Designing a minibinder against the UPF0201 protein AOA66_0371

How does a small protein hold a surface that mixes acidic and basic side chains with an aromatic ring, a few aliphatic groups and exposed backbone? It must cover the nonpolar parts while giving the polar ones partners to replace the water they lose. That is the problem posed by this site on the archaeal UPF0201 protein AOA66_0371. All structures and binding effects described here are computed, and none has been measured.

The target sequence is MDEVDVHVEVEVNPTEDPEKVRKAVENIFGSVEFEVKTHGRGSLLIAKSKGIDGLTKLYNLLRRERIRDAARGVLFDGLEEKSTVFYLNKQVAYAGRISFSKPVAESPLGPIKVQIRCDNPRELIEWLAPKTT

The starting binder, 88 residues long, is GRDEEDAFFDFMKDDSDDPEVAELAPLGLALYSESTVENKFKKYGISYDKAEKVLEKMLERFKDDPNARRVIEEQLAQVRRFKARAQQ

Structure prediction before any mutation:
């Protein structure tokens, strides 16, 4: 399996509960270590994982929610040479579900930014979100 | 955004059965700190008794959805704490 690096970033606004924002990320990516940085008037949570195991929960959620076709489109739209980038609605993630967001979220709280790096991101997309038709 | 927050408080005031509005309401305030939520209730003048009844109705509507149920139960517990503090 190609080496896979998962990088997740999410803002914690001053009005938000940091533990809830961490839970939103953990609902999608599992138990991860968070690095915290000052960002504006709040903070930025950064989570990193290595290996395909960091994507197991996301893999399962895409199937349970029956959203692989939508996810496929989003993942290809974010495709670069060695990565794919996508964004998740943070509030929906706190509820344990997946809703894809635009880079500039409609919500004032901002999105969860996800970057998955690997040698063959097209192959990764086929694994995460195969065409269902 | 501000539209999602406004929809939540409009829903709380109108006791709407609109499924789309009801589904959004628990998520609108879910990530805020407890003090922030309490301040918003005070700012908009929302009755804690009415909010409790709306959340109990939502809990029944979503009783078979464990993820939604968890969020609604947290919000309900939160409102009940606000109620208790307001009686002090």

Every substitution is in the binder. Each variant is made from, and compared with, the best design so far, called the current lead.

How does Ala30Tyr + Leu31Trp + Thr36Gln + Asp65Glu change binding? It is predicted to erode binding severely. In the starting design, binder Ala30 and Leu31 sit in a loop against target Lys20 and Tyr94, Thr36 hydrogen-bonds to the backbone of target Thr15, and Asp65 forms a salt bridge with target Arg97. The variant cannot be placed reliably on the target. Two large rings may crowd the loop, but no single substitution can be blamed.

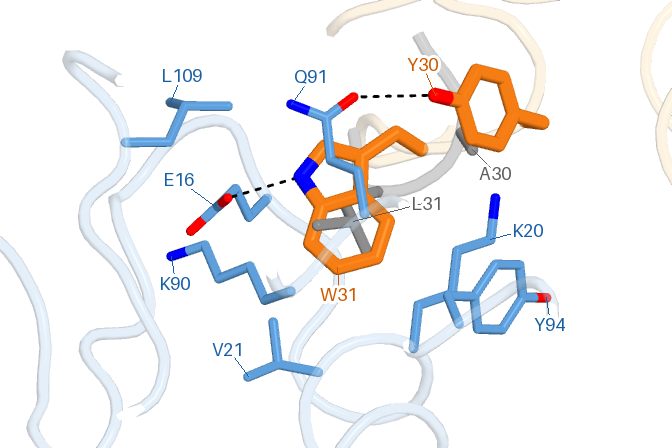
Leu31Trp and Ala30Tyr near target Lys20, Gln91 and Tyr94, with old side chains gray, new ones orange and target residues blue. Dashes in these pictures mark polar contacts in a single prediction; the discussion ignores those that don't recur across predictions.

Does Leu31Arg reduce how well the binder holds on? Yes, the predicted hold is greatly reduced. The leucine nestles among target Glu16, Lys20, Lys90, Gln91, Tyr94 and Leu109, and its backbone hydrogen-bonds to that of target Asp17. With arginine, no dependable complex emerges. A long, charged side chain probably fits poorly where a compact, nonpolar one lay between lysines.

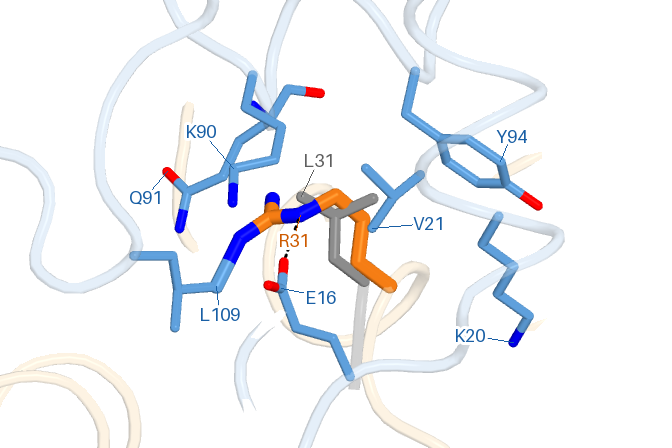
Leu31Arg with target Glu16, Lys20, Lys90 and Tyr94.

Does Glu4Leu + Ser33Gly + Glu74Lys + Gln78Glu weaken or strengthen the association? It is expected to weaken it sharply, and the binding position becomes uncertain. Binder Glu4 and Gln78 only graze the target, but the side chain of Ser33 hydrogen-bonds to the backbone of target Thr15, and Glu74 to target Tyr94. Removing those side chains could matter, though the four effects cannot be separated.

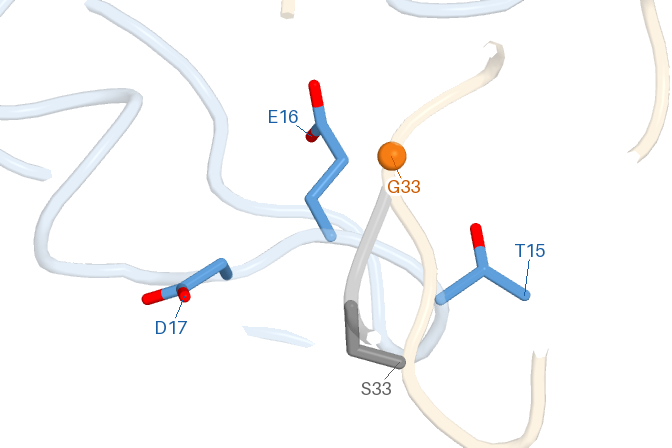
Ser33Gly, overlaid on the earlier design's pose, beside target Thr15, Glu16 and Asp17.

Might Tyr32Glu be expected to bind more poorly? Yes, poorer binding is expected. This loop tyrosine rests against target Thr15 and Leu109, while its backbone hydrogen-bonds to target Lys20. Glutamate only brushes the surface, and binder Thr36 and Arg70 lose hydrogen bonds to the target backbone as well. The ring may help seat the whole loop.

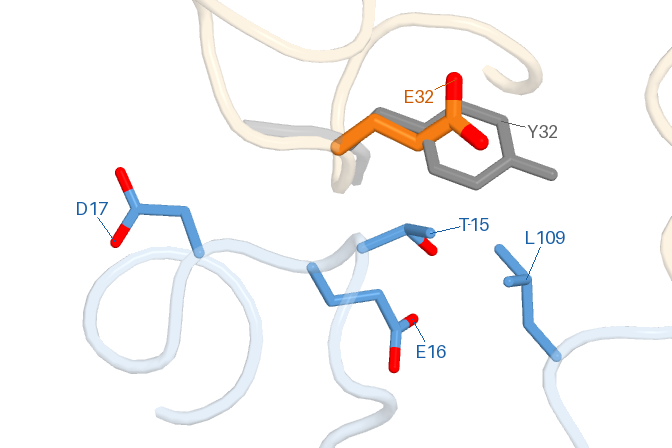
Tyr32Glu with target Thr15, Glu16, Asp17 and Leu109.

Does Ala30Lys improve recognition of the target? No, predicted recognition worsens dramatically. The alanine lies against target Tyr94 and accepts a backbone hydrogen bond from target Lys20, whereas the lysine variant finds no convincing fit. Extra length and a positive charge near that target lysine are both plausible causes.

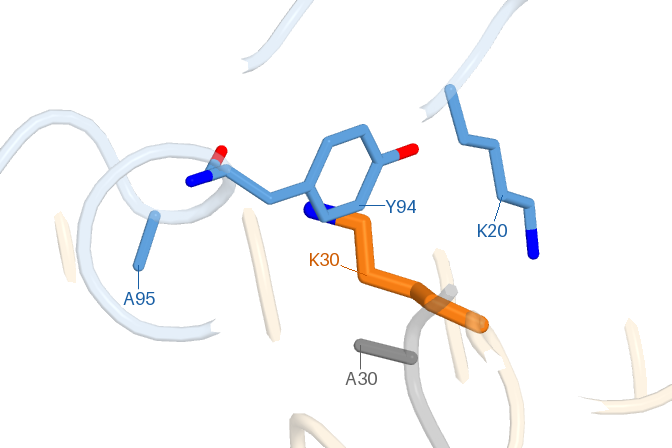
Ala30Lys, overlaid on the earlier design's pose, near target Lys20, Tyr94 and Ala95.

Does the Glu74Arg variant hold on more tightly? Seemingly not; its modelled grip loosens. From the binder's last helix, glutamate lies against target Tyr94 and hydrogen-bonds to it. Arginine makes only glancing contact with that tyrosine and target Lys20, suggesting that an acceptor for the tyrosine hydroxyl suits this spot better than a positive charge.

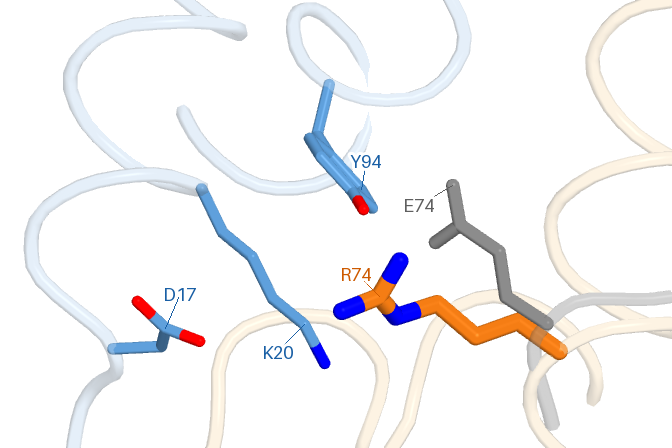
Glu74Arg with target Asp17, Lys20 and Tyr94.

What does Tyr32Thr do to binding? It erodes predicted binding. Threonine only skims target Thr15 and no longer reaches target Leu109, and binder Thr36 again loses its hydrogen bond. Since a neutral replacement and an acidic one both fall short, the missing ring is a likelier explanation than charge alone.

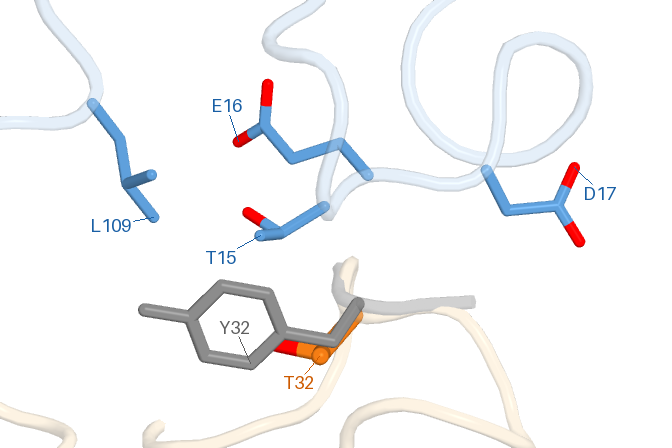
Tyr32Thr with target Thr15, Glu16, Asp17 and Leu109.

Does Asn67Asp reduce the binder's hold? No, the predicted hold becomes firmer. The asparagine, in the last helix, simply rests against target Ala95. Aspartate keeps that contact and adds salt bridges to target Arg64 and Arg97. With almost the same shape, it probably gains by bringing negative charge to a basic patch. This variant becomes the current lead.

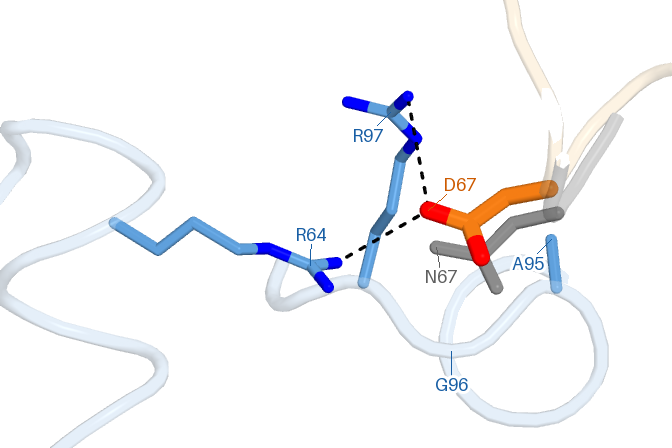
Asn67Asp with target Arg64, Ala95 and Arg97.

Does Gly1Phe + Arg2Lys + Gly28Asn + Leu31Glu weaken or strengthen the association? It weakens the computed association drastically, leaving no trustworthy arrangement of the pair. In the current lead, binder Gly1 hydrogen-bonds through its backbone to target Gln91 and Ser107, Arg2 contacts target Pro108, and Gly28 lies at the edge of target Gln91. Putting a charge in place of binder Leu31 is a reasonable suspect, but it is not isolated here.

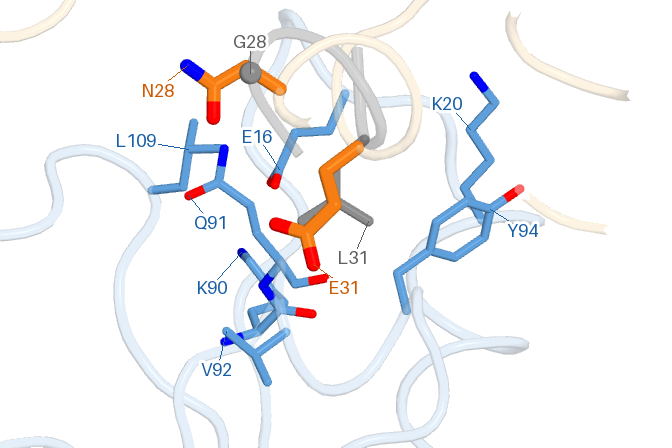
Leu31Glu and Gly28Asn, overlaid on the earlier design's pose, near target Lys90, Gln91 and Tyr94.

Might Glu4Ala be expected to bind more poorly? No; it should bind better, according to the prediction. The glutamate in the first helix lies against target Gln91, while alanine makes no lasting contact, so the contacts do not explain the gain. The substitution joins Asn67Asp in the current lead.

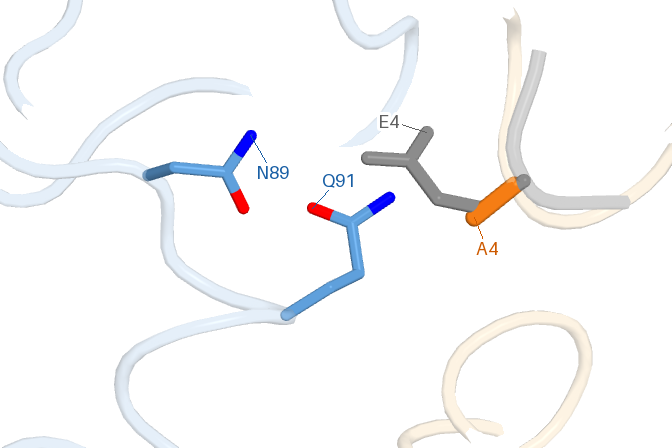
Glu4Ala with target Asn89 and Gln91.

Does Ala4Pro + Lys13Leu + Thr36Ala + Ala68Met improve recognition? Yes, predicted recognition improves. Binder Pro4 regains contact with target Gln91, Met68 newly grazes target Ala95 and Arg97, and position 13 stays off the interface. Binder Ala36 still touches target Thr15 but gives up the threonine's hydrogen bond, which appears dispensable in this combination. No one substitution can claim the credit, and all four pass into the current lead.

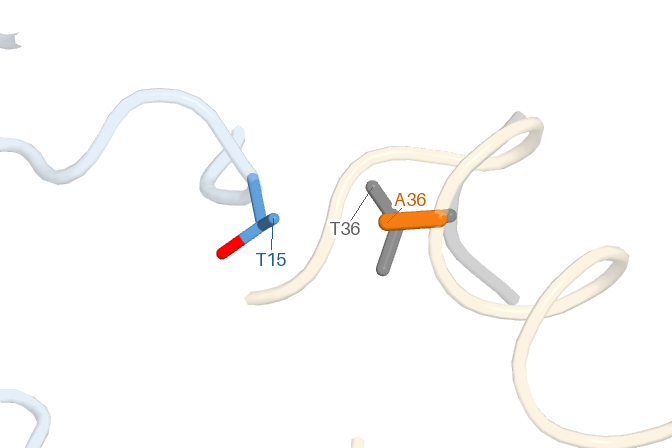
Thr36Ala beside target Thr15.

Does the Asp14Asn variant hold on more tightly? Seemingly not; its predicted grip stays similar. Neither side chain at this first-helix position steadily touches the target, so the charge probably matters little. The current lead keeps aspartate.

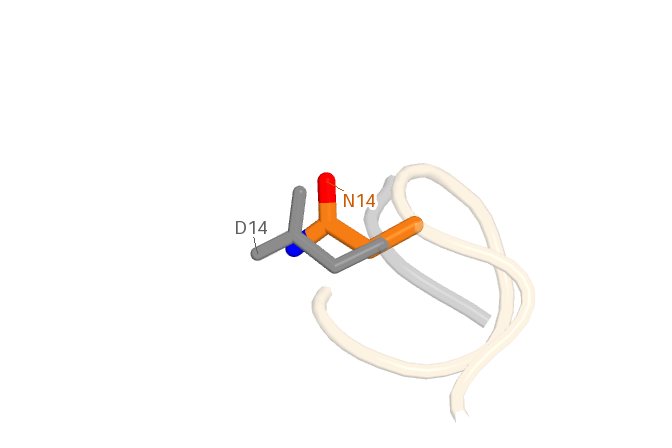
Asp14Asn, with no target residue close enough to draw.

How does Gln87Ala change binding? It leaves computed binding about as it is. Both glutamine and alanine, near the binder's C terminus, stay clear of the target. Binder Asp3 loses a contact with target Ser107 at no evident cost, and the current lead is unchanged.

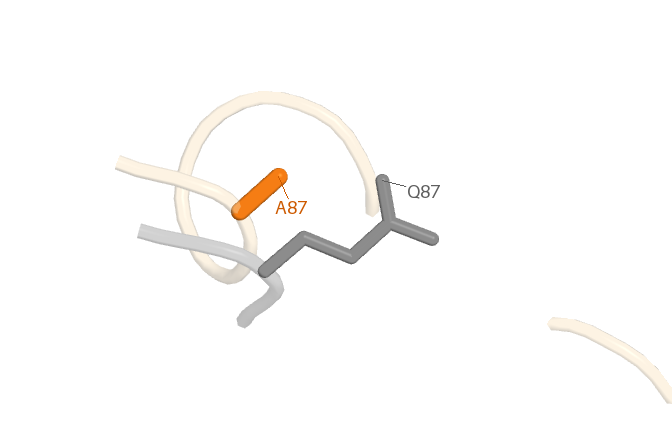
Gln87Ala, with no target residue near enough to show.

Does Arg70Thr reduce how well the binder holds on? Yes, the modelled hold is reduced. Arginine reaches from the last helix to hydrogen-bond with the backbone of target Tyr94. Threonine makes no steady contact, presumably because it is too short to span the gap.

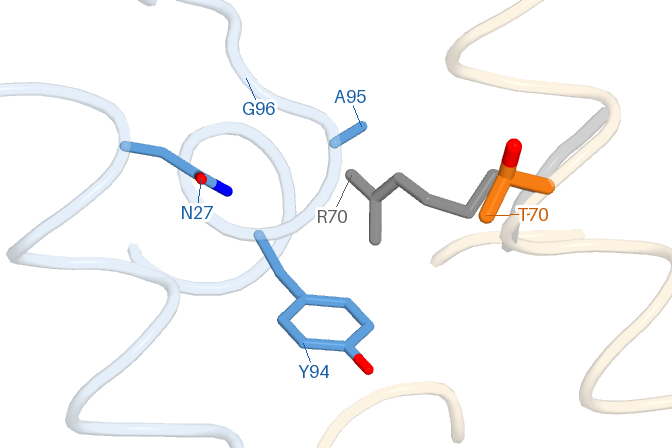
Arg70Thr with target Asn27, Tyr94, Ala95 and Gly96.

Does Glu23Tyr + Ser33Met + Asp65Glu + Glu74Tyr weaken or strengthen the association? It is predicted to weaken it greatly, with no reliable bound structure. Binder Glu23 has no steady partner in the current lead, but Ser33, Asp65 and Glu74 make polar links to target Thr15, Arg97 and Tyr94, respectively. Disturbing these together may be too much, though their shares of the loss are unknown.

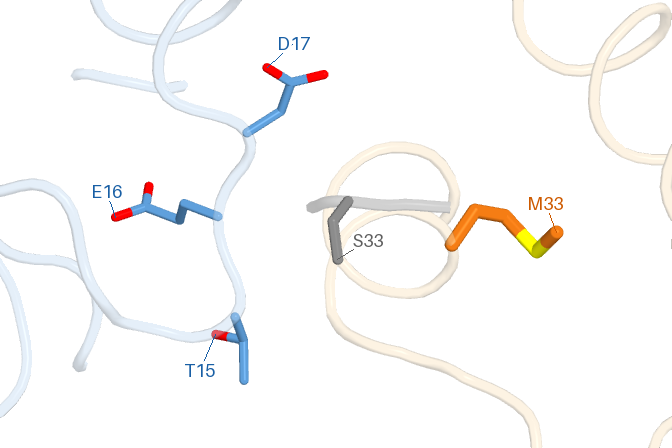
Ser33Met, overlaid on the earlier design's pose, beside target Thr15, Glu16 and Asp17.

Might Leu31Trp on its own be expected to bind more poorly? Yes, far poorer binding is expected. Tryptophan keeps the leucine's contacts with target Lys20, Lys90, Gln91 and Tyr94, reaches target Val21 and Ala24, and hydrogen-bonds to target Glu16. Yet the backbone hydrogen bond to target Asp17 disappears, and binder Val71 loses contact with target Tyr94. The larger ring probably shifts the loop out of position, so touching more of the target need not mean fitting it better.

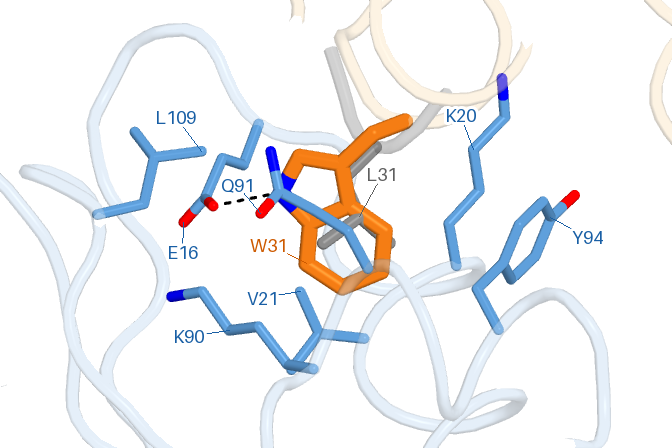
Leu31Trp with target Glu16, Lys20, Val21 and Tyr94.

The best design overall carries Glu4Pro + Lys13Leu + Thr36Ala + Asn67Asp + Ala68Met. It has a confidently modelled interface and is predicted to bind far better than the starting design.

Its sequence is GRDPEDAFFDFMLDDSDDPEVAELAPLGLALYSESAVENKFKKYGISYDKAEKVLEKMLERFKDDPDMRRVIEEQLAQVRRFKARAQQ

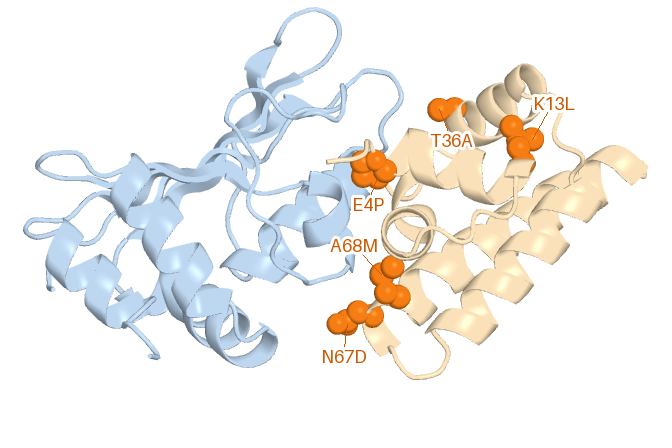
The final complex, with the target pale blue, the binder pale orange and side chains that differ from the start as orange spheres.

What, then, does this target want? The predictions favor a close-fitting binder loop at positions 30 to 33, with its backbone bonded to target Thr15, Asp17 and Lys20. That means a small side chain at 30, a compact nonpolar leucine at 31 and tyrosine's ring at 32. Serine at 33 also seems worth keeping, though it is only ever changed alongside other positions.

Around target Tyr94, they favor an acceptor such as glutamate at binder position 74 and a long donor such as arginine at 70. Binder Val71 and Leu27 provide nearby nonpolar contact but are untested. Facing target Arg64 and Arg97, they favor negative charge: in the final model, binder Asp67 pairs with the first and Asp65 with the second.

Binder positions 4, 14 and 87 appear more forgiving. What the predictions warn against is extra bulk or charge at 30 and 31, losing the ring at 32, shortening the side chain at 70 and reversing the charge at 74.